User: The target is the helicase ATP-binding domain of putative ATP-dependent RNA helicase R563 from Acanthamoeba polyphaga mimivirus.

Target sequence: INPKTPYKGLLIYHRIGAGKTCTAIKIAENFKNKSKIMIVVPASLKGNFRSELRSLCADDHYLTSKERSELKILHPSSDEYKSIIKVSDDRIDKYYTIYSYNKFVDLIKQNKINLTNTLLIIDEVHNMISETGTYYESLYETIHSAPDNMRLVIMTATPIFDKPNEIALTMNLLVRN

Starting minibinder: MEEELQKIVEEYKEKFAELGYDPKLYYKPEYGVFVLQVTKIDNPEDEINLIFRPGPDSVPLIELLAKADLGAVAQ

A model of the two together, with the target as the first chain:
């Protein structure tokens, strides 16, 4: 993806769900030395996103081949296991900022979110699109007021073309007026 | 642009196939977007849809995705 182009939105829809996170990580790894990477996920799934970053989706960047072998034989509650995970998380945190939906919205309301030169990735975006939720208004305003060098990736496992009201709200995030 | 993007998708079809995927490109004029539908050859119910606006990023995006193993972590 060329950083000289105007703001562009991308939606990733995966029917079974598992491959969309890896797709998003492959995209983010292409940008990590050029842009800030900001990840917004359900709070319950923050651990899963970190686990995907430790997988081969990010090659050996955040967990080396030797560390993978060690984790296979170590007890998960051992100090050695926990130390390896912490070192890996420290590597991840150099490049990735990971927020829950609530934290992201709270920071928006505090005017503490700066999307200049940022790749913003929102997982399970259908949870923020609900007509009854306050998330959508905050999200819409933030995306459409963002600088031109911001890029958006939104992801969902929900079949958006089968739900006309959700398709309209989703496309409003991708299409700038 | 659709004709150009169809040629690019066709150009990368072998790379997608090496990963076990079949790509199909559709344009949705009611929304002004392309849909790149990437389906597992051995399980057509396992599909990834990438939806994007036409623009300068369209070709680089397709090229990036042709090199990615989109399902590696699911296994």
């Amino acid at each position: 993806i060329n950083p000289k182009t105007p703001y562009k939105g991308l939606l990733i829809y995966h029917r079974i769900g598992a491959g969309k996170t890896c797709t998003a990580i492959k995209i983010a790894e292409n940008f990590k030395n050029k842009s800030k990477i900001m990840i917004v996920v359900p709070a319950s799934l923050k651990g899963n996103f970190r686990s995907e970053l430790r997988s081969l989706c990010a090659d050996d960047h955040y967990l080396t081949s030797k560390e993978r072998s060690e984790l296979k034989i170590l007890h998960p509650s051992s100090d050695e296991y926990k130390s390896i995970i912490k070192v890996s998380d420290d590597r991840i945190d150099k490049y990735y900022t990971i927020y829950s939906y609530n934290k992201f919205v709270d920071l928006i309301k505090q005017n503490k979110i700066n999307l200049t030169n940022t790749l913003l990735i929102i997982d399970e975006v259908h949870n923020m699109i609900s007509e009854t939720g306050t998330y959508y208004e905050s999200l819409y305003e933030t995306i459409h007021s963002a600088p031109d060098n911001m890029r958006l990736v939104i992801m969902t496992a929900t079949p958006i073309f089968d739900k006309p009201n959700e398709i309209a709200l989703t496309m409003n995030l991708l299409v700038r007026n | 642009m659709e004709e150009e993007l169809q040629k690019i998708v066709e150009e990368y079809k072998e790379k997608f196939a090496e990963l076990g995927y079949d790509p199909k490109l559709y344009y949705k004029p009611e929304y002004g977007v392309f849909v790149l539908q990437v389906t597992k050859i051995d399980n057509p119910e396992d599909e990834i849809n990438l939806i994007f606006r036409p623009g300068p990023d369209s070709v680089p995006l397709i090229e990036l995705l042709a090199k990615a193993d989109l399902g590696a972590v699911a296994q």

Model: All structures and binding effects here are computed rather than measured, so they may be mistaken.

User: Binder Asp69, in helix 2, grazes target Cys22 and Lys26. In the model, does Asp69→Glu tighten or loosen the complex?

Model: It tightens the modelled complex and enters the parent sequence. Glu69 only brushes target Lys26, which doesn't explain the gain. Elsewhere, binder Leu50 picks up target Ile12, while binder Asp46 loses a hydrogen bond to target His14.

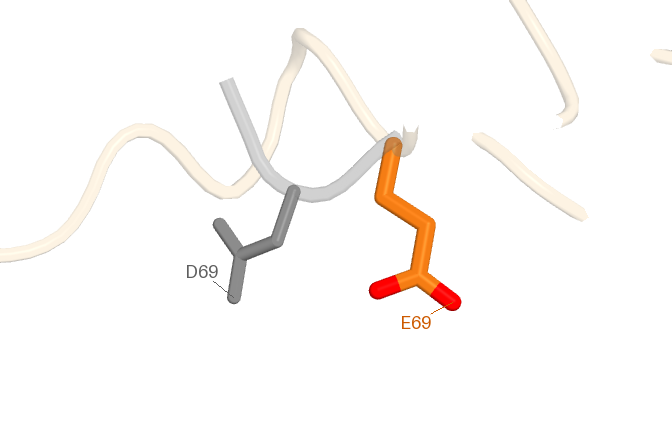
Asp69→Glu, old side chain gray and new orange, overlaid in the new pose, with no target residue (otherwise blue) near enough to draw. The close-ups each come from a single predicted structure, whose polar contacts are dashed; a bond that most other predictions lack is treated as absent in the text.

User: Binder Glu47, in strand 3, meets target Arg15 through a backbone hydrogen bond, packing and a salt bridge. Is Glu47→Gln worth synthesizing for tighter binding?

Model: No, it is predicted to bind worse. Gln47 merely skims target His14, Arg15 and Ile16. Removing the negative charge probably loosens this end of the strand.

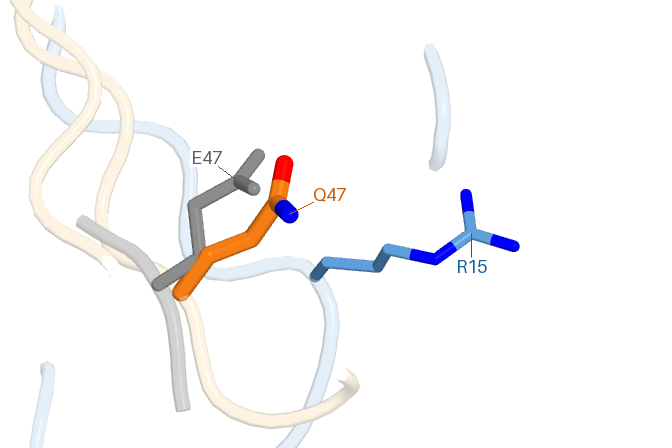
Glu47→Gln beside target Arg15.

User: Binder Asn49, in strand 3, pairs backbones with target Tyr13 and rests against it. Does Asn49→Gln hurt binding?

Model: No, predicted binding is essentially unchanged, and Asn49 stays. Gln49 keeps both interactions, so a longer amide seems to add little, although binder Asp46 regains its bond to target His14.

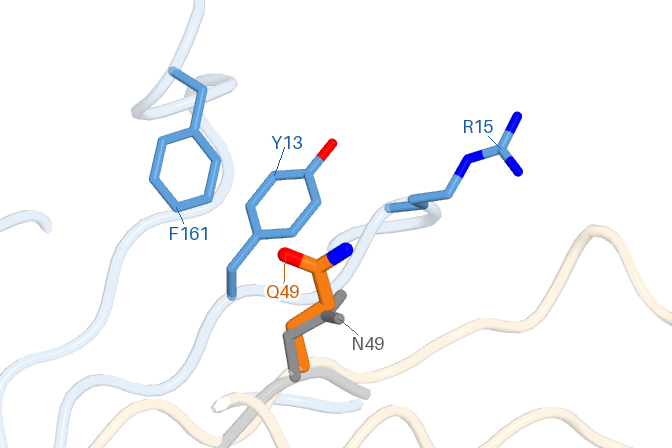
Asn49→Gln with target Tyr13, Arg15 and Phe161.

User: Binder Ile48, also in strand 3, lies against target His14. Is Ile48→Tyr likely to strengthen binding?

Model: Yes, the predicted gain is large, and Tyr48 joins the parent sequence. It still contacts His14, but the pose shifts: binder Glu69 hydrogen-bonds to target His14 and Thr23, binder Leu65 replaces Leu50 against target Leu10, and binder Glu47 loses its salt bridge. The aromatic ring may suit the histidine better and help reseat helix 2.

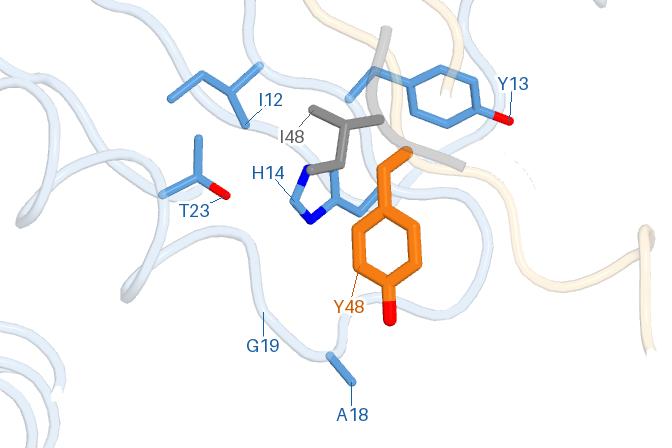
Ile48→Tyr among target Ile12, Tyr13, His14, Gly19 and Thr23.

User: Binder Glu47 now has only its backbone bond and packing with target Arg15. Any benefit from Glu47→Gln in this setting?

Model: None; it is a predicted liability. Gln47 preserves both interactions, though binder Leu64 leaves target Phe31. A negative charge near Arg15 may matter even without a direct salt bridge.

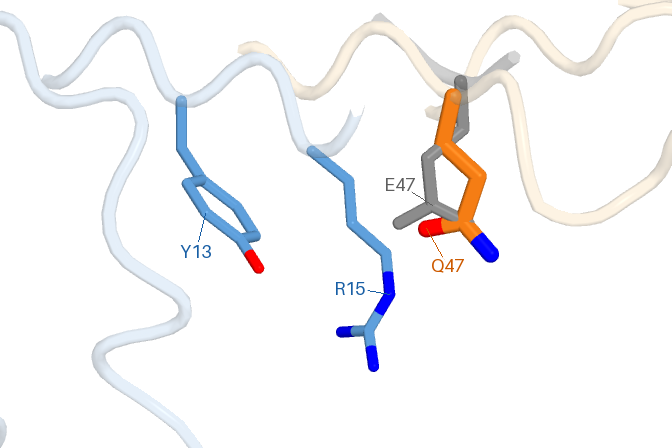
Glu47→Gln with target Tyr13 and Arg15.

User: In the binder's loops, Tyr31 contacts target Phe161, Ile167 and Met171, and Gln75 contacts target Cys22 and Leu56. In its helix 2, Leu65 meets target Leu10 and Ile27, and Ala68 meets target Lys26. Verdict on combining Tyr31→Lys, Leu65→Ile, Ala68→Asp and Gln75→Tyr?

Model: Strongly detrimental in the prediction. No reliable pose emerges, so new contacts can't be read. Placing charges at two packing sites, 31 and 68, is a plausible cause, but no single edit can be blamed.

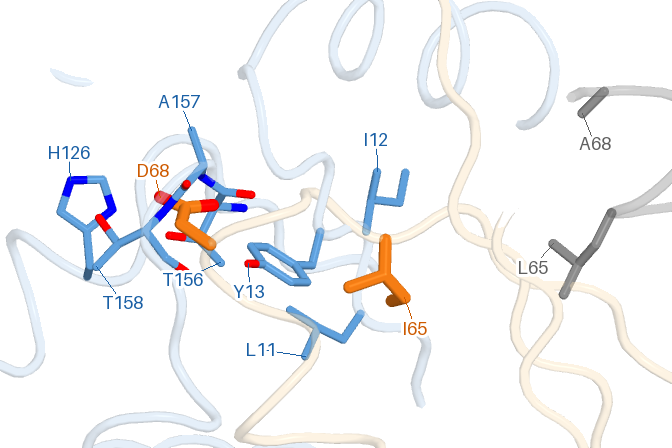
Leu65→Ile and Ala68→Asp laid onto the parent's pose, with target residues including Leu11, Tyr13, His126 and Thr156.

User: The binder's Glu47 pairs with target Arg15, its loop residue Arg53 touches target Val175, its Leu65 meets target Leu10 and Ile27, and its Glu69 bonds to target His14 and Thr23. Do Glu47→Arg, Arg53→Gln, Leu65→Ala and Glu69→Tyr together tighten or loosen the complex?

Model: They greatly loosen the modelled complex. The pose shifts, Arg47 and Ala65 have no stable contacts, and Gln53 and Tyr69 only graze the target. Repulsion from target Arg15 and lost hydrophobic bulk could both contribute.

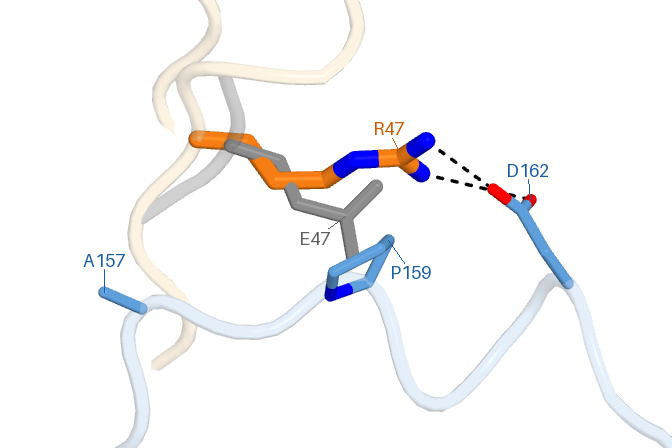
Glu47→Arg, overlaid in the new pose, with target Ala157, Pro159 and Asp162.

User: Is Glu47→Leu, at that same binder position facing target Arg15, worth synthesizing?

Model: No, weaker binding is expected. Leu47 hardly reaches target His14 and Arg15, and binder Asn49 loses one hydrogen bond to target Tyr13. A hydrophobic side chain apparently can't stand in for the acid either.

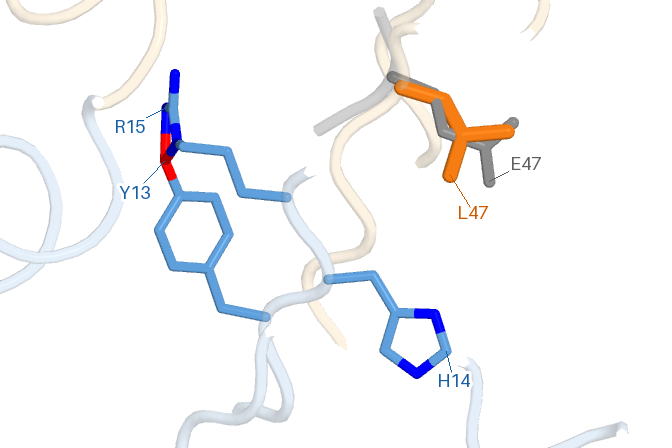
Glu47→Leu with target Tyr13, His14 and Arg15.

User: Binder Leu50, in strand 3, sits against target Ile12 and Thr23. Does Leu50→Ile hurt?

Model: No, computed binding is about the same, and Leu50 stays. Ile50 contacts target Leu10 instead, seemingly trading one hydrophobic contact for another.

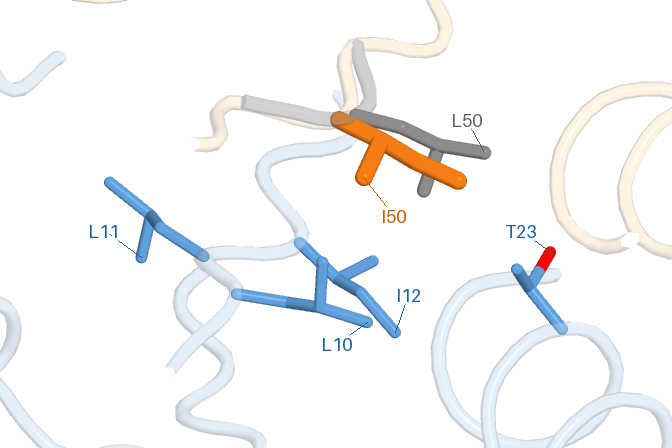
Leu50→Ile with target Leu10, Leu11, Ile12 and Thr23.

User: Binder Phe52, further along that strand, brushes target Gly9 and Leu10. Is Phe52→Trp likely to strengthen binding?

Model: No, it is predicted to be neutral, so Phe52 remains. The larger ring settles against Leu10, but that contact may be too peripheral to matter.

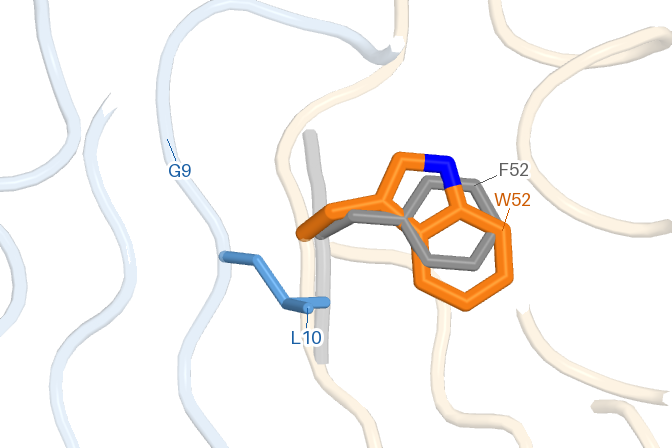
Phe52→Trp beside target Gly9 and Leu10.

User: The binder's Glu14, in helix 1, has no stable target contact. Its Asn49 bonds to target Tyr13, its Leu65 meets target Leu10 and Ile27, and its Glu69 bonds to target His14 and Thr23. Any benefit from Glu14→Ala, Asn49→Leu, Leu65→Ile and Glu69→Thr together?

Model: Yes, a predicted benefit, and all four enter the parent sequence. Leu49 keeps the backbone pairing and also reaches target Ile160 and Phe161. Ala14 stays out of contact, Ile65 retains only Leu10, and Thr69 gives up both hydrogen bonds. Binder Asp46 bonds to target His14 again, and binder Ile51 and Arg53 engage target Met171. Better hydrophobic coverage may outweigh the lost bonds, though the credit can't be divided.

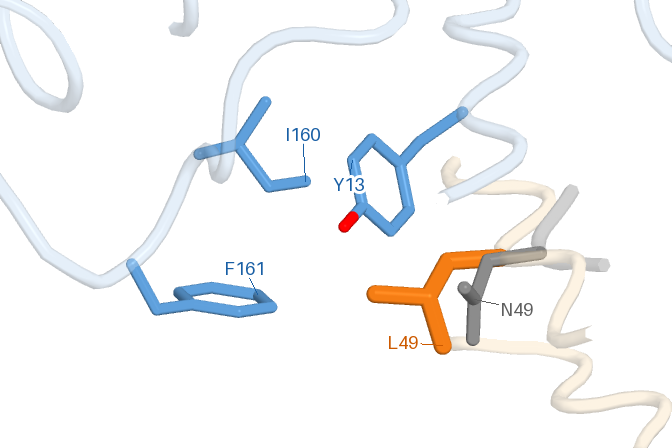
Asn49→Leu with target Tyr13, Ile160 and Phe161.

User: Binder Asp46, in the loop before strand 3, hydrogen-bonds to target His14 and leans on target Ile16. Verdict on Asp46→Gly?

Model: Detrimental, by the prediction. Gly46 loses the bond and scarcely touches Ile16. Removing the side chain probably costs an anchor and makes the loop more flexible.

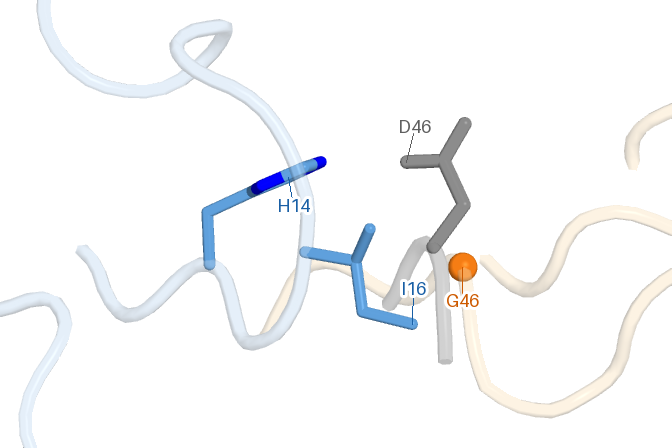
Asp46→Gly with target His14 and Ile16.

User: Binder Ile51, in strand 3, pairs backbones with target Leu11 and nestles among target Leu11, Ile160, Phe161 and Met171. Does Ile51→Ala tighten or loosen the complex?

Model: It loosens the modelled complex. Ala51 holds only Leu11, and binder Lys28 loses target Phe161. Since the backbone bond survives, the likely cost is an underfilled hydrophobic patch.

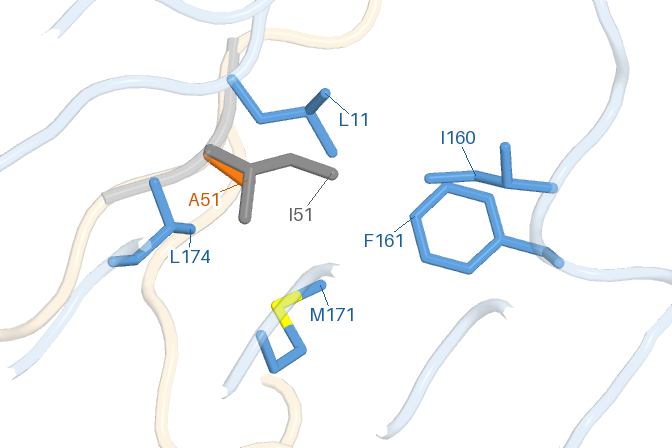
Ile51→Ala among target Leu11, Ile160, Phe161, Met171 and Leu174.

User: Binder Ala68, in helix 2, rests on target Lys26 and Ile27. Is Ala68→Lys worth synthesizing?

Model: No, it is predicted to bind far worse. Lys68 touches the same residues, while binder Leu64 loses target Ile27. That hardly explains so large a drop; crowding, or a charge forced against Lys26, may be responsible.

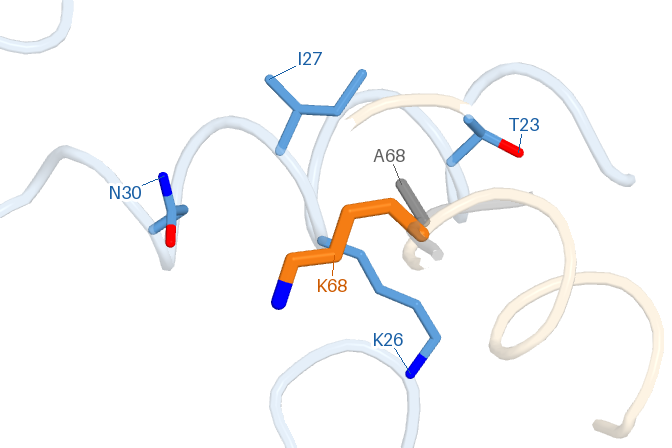
Ala68→Lys with target Thr23, Lys26, Ile27 and Asn30.

User: Binder Glu45, in a loop, skims target Arg15 and Ile16. Does Glu45→Thr hurt?

Model: No, predicted binding is essentially unchanged, and Glu45 stays. Thr45 touches both just as lightly, suggesting that this acid matters less than binder Glu47.

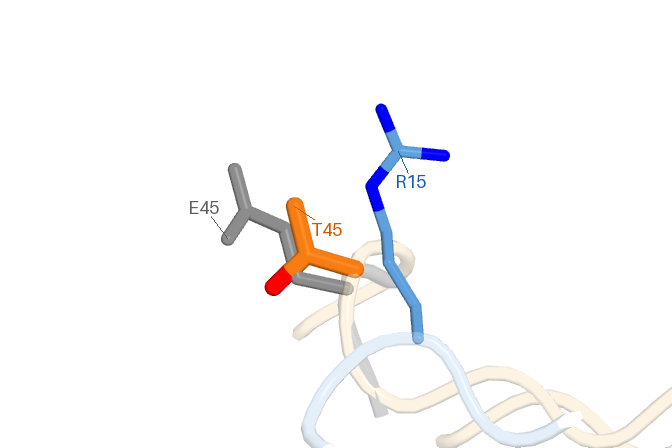
Glu45→Thr near target Arg15.

User: Binder Leu49 contacts target Tyr13, Ile160 and Phe161. Is Leu49→Val likely to strengthen binding?

Model: No, it is expected to weaken it. Val49 keeps the backbone bond and packing with Tyr13 but loses the other two. Valine generally suits strands, yet here leucine's reach seems to count for more.

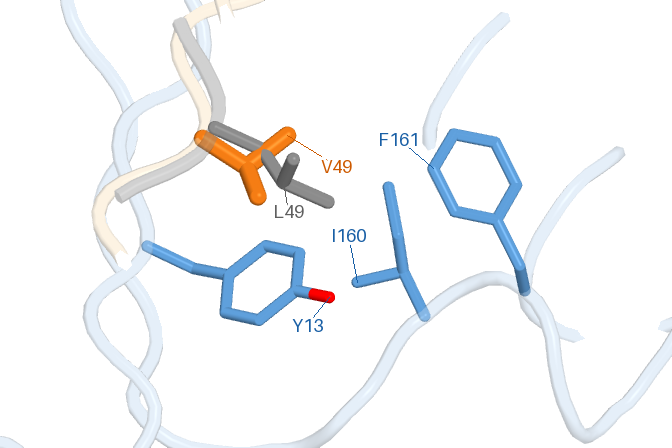
Leu49→Val with target Tyr13, Ile160 and Phe161.

User: Binder Ala17, in helix 1, makes no lasting target contact. Any benefit from Ala17→Lys?

Model: No predicted benefit or harm, so Ala17 stays. Lys17 is also off the interface, which probably explains the indifference.

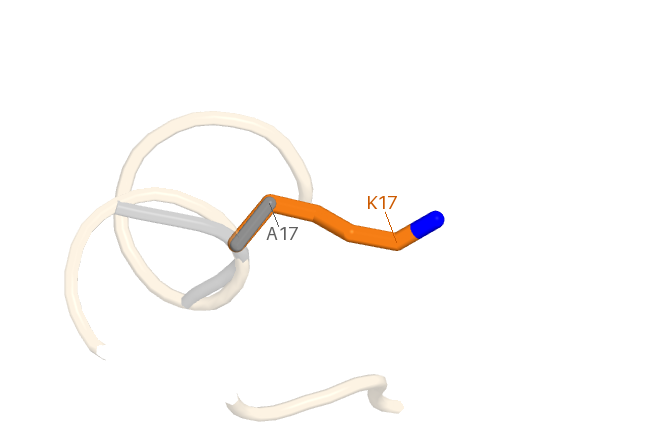
Ala17→Lys, with no target residue near enough to draw.

User: Which design is best overall, and what does this target want from a binder?

Model: The best carries Glu14→Ala, Ile48→Tyr, Asn49→Leu, Leu65→Ile and Asp69→Thr. It is predicted to bind far better than the start, with a confidently modelled interface.

Final sequence: MEEELQKIVEEYKAKFAELGYDPKLYYKPEYGVFVLQVTKIDNPEDEYLLIFRPGPDSVPLIELIAKATLGAVAQ

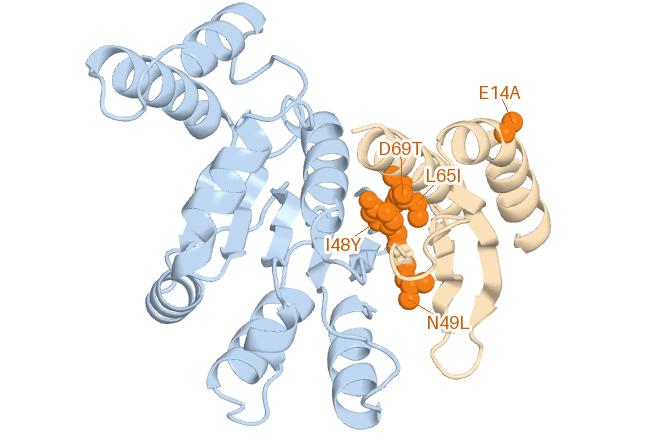
The final complex, target pale blue and binder pale orange, with side chains that differ from the start as orange spheres.

The predictions favor a binder strand whose positions 47, 49 and 51 pair backbones with target Arg15, Tyr13 and Leu11. At one end, they favor binder Asp46 and an aromatic Tyr48 against target His14, with acidic Glu47 beside target Arg15. Further along, binder Leu49 and Ile51 supply the hydrophobic reach to cover target Ile160, Phe161 and Met171, a patch that binder Tyr31 also touches. In helix 2, they favor hydrophobic residues at 64 and 65, facing target Ile27 and Leu10, and a small, uncharged residue at 68.

They disfavor removing the acids at 46 and 47, shortening 49 or 51, and putting a long, charged side chain at 68. Binder positions 17, 45, 50 and 52 tolerate the edits tried, with no predicted gain.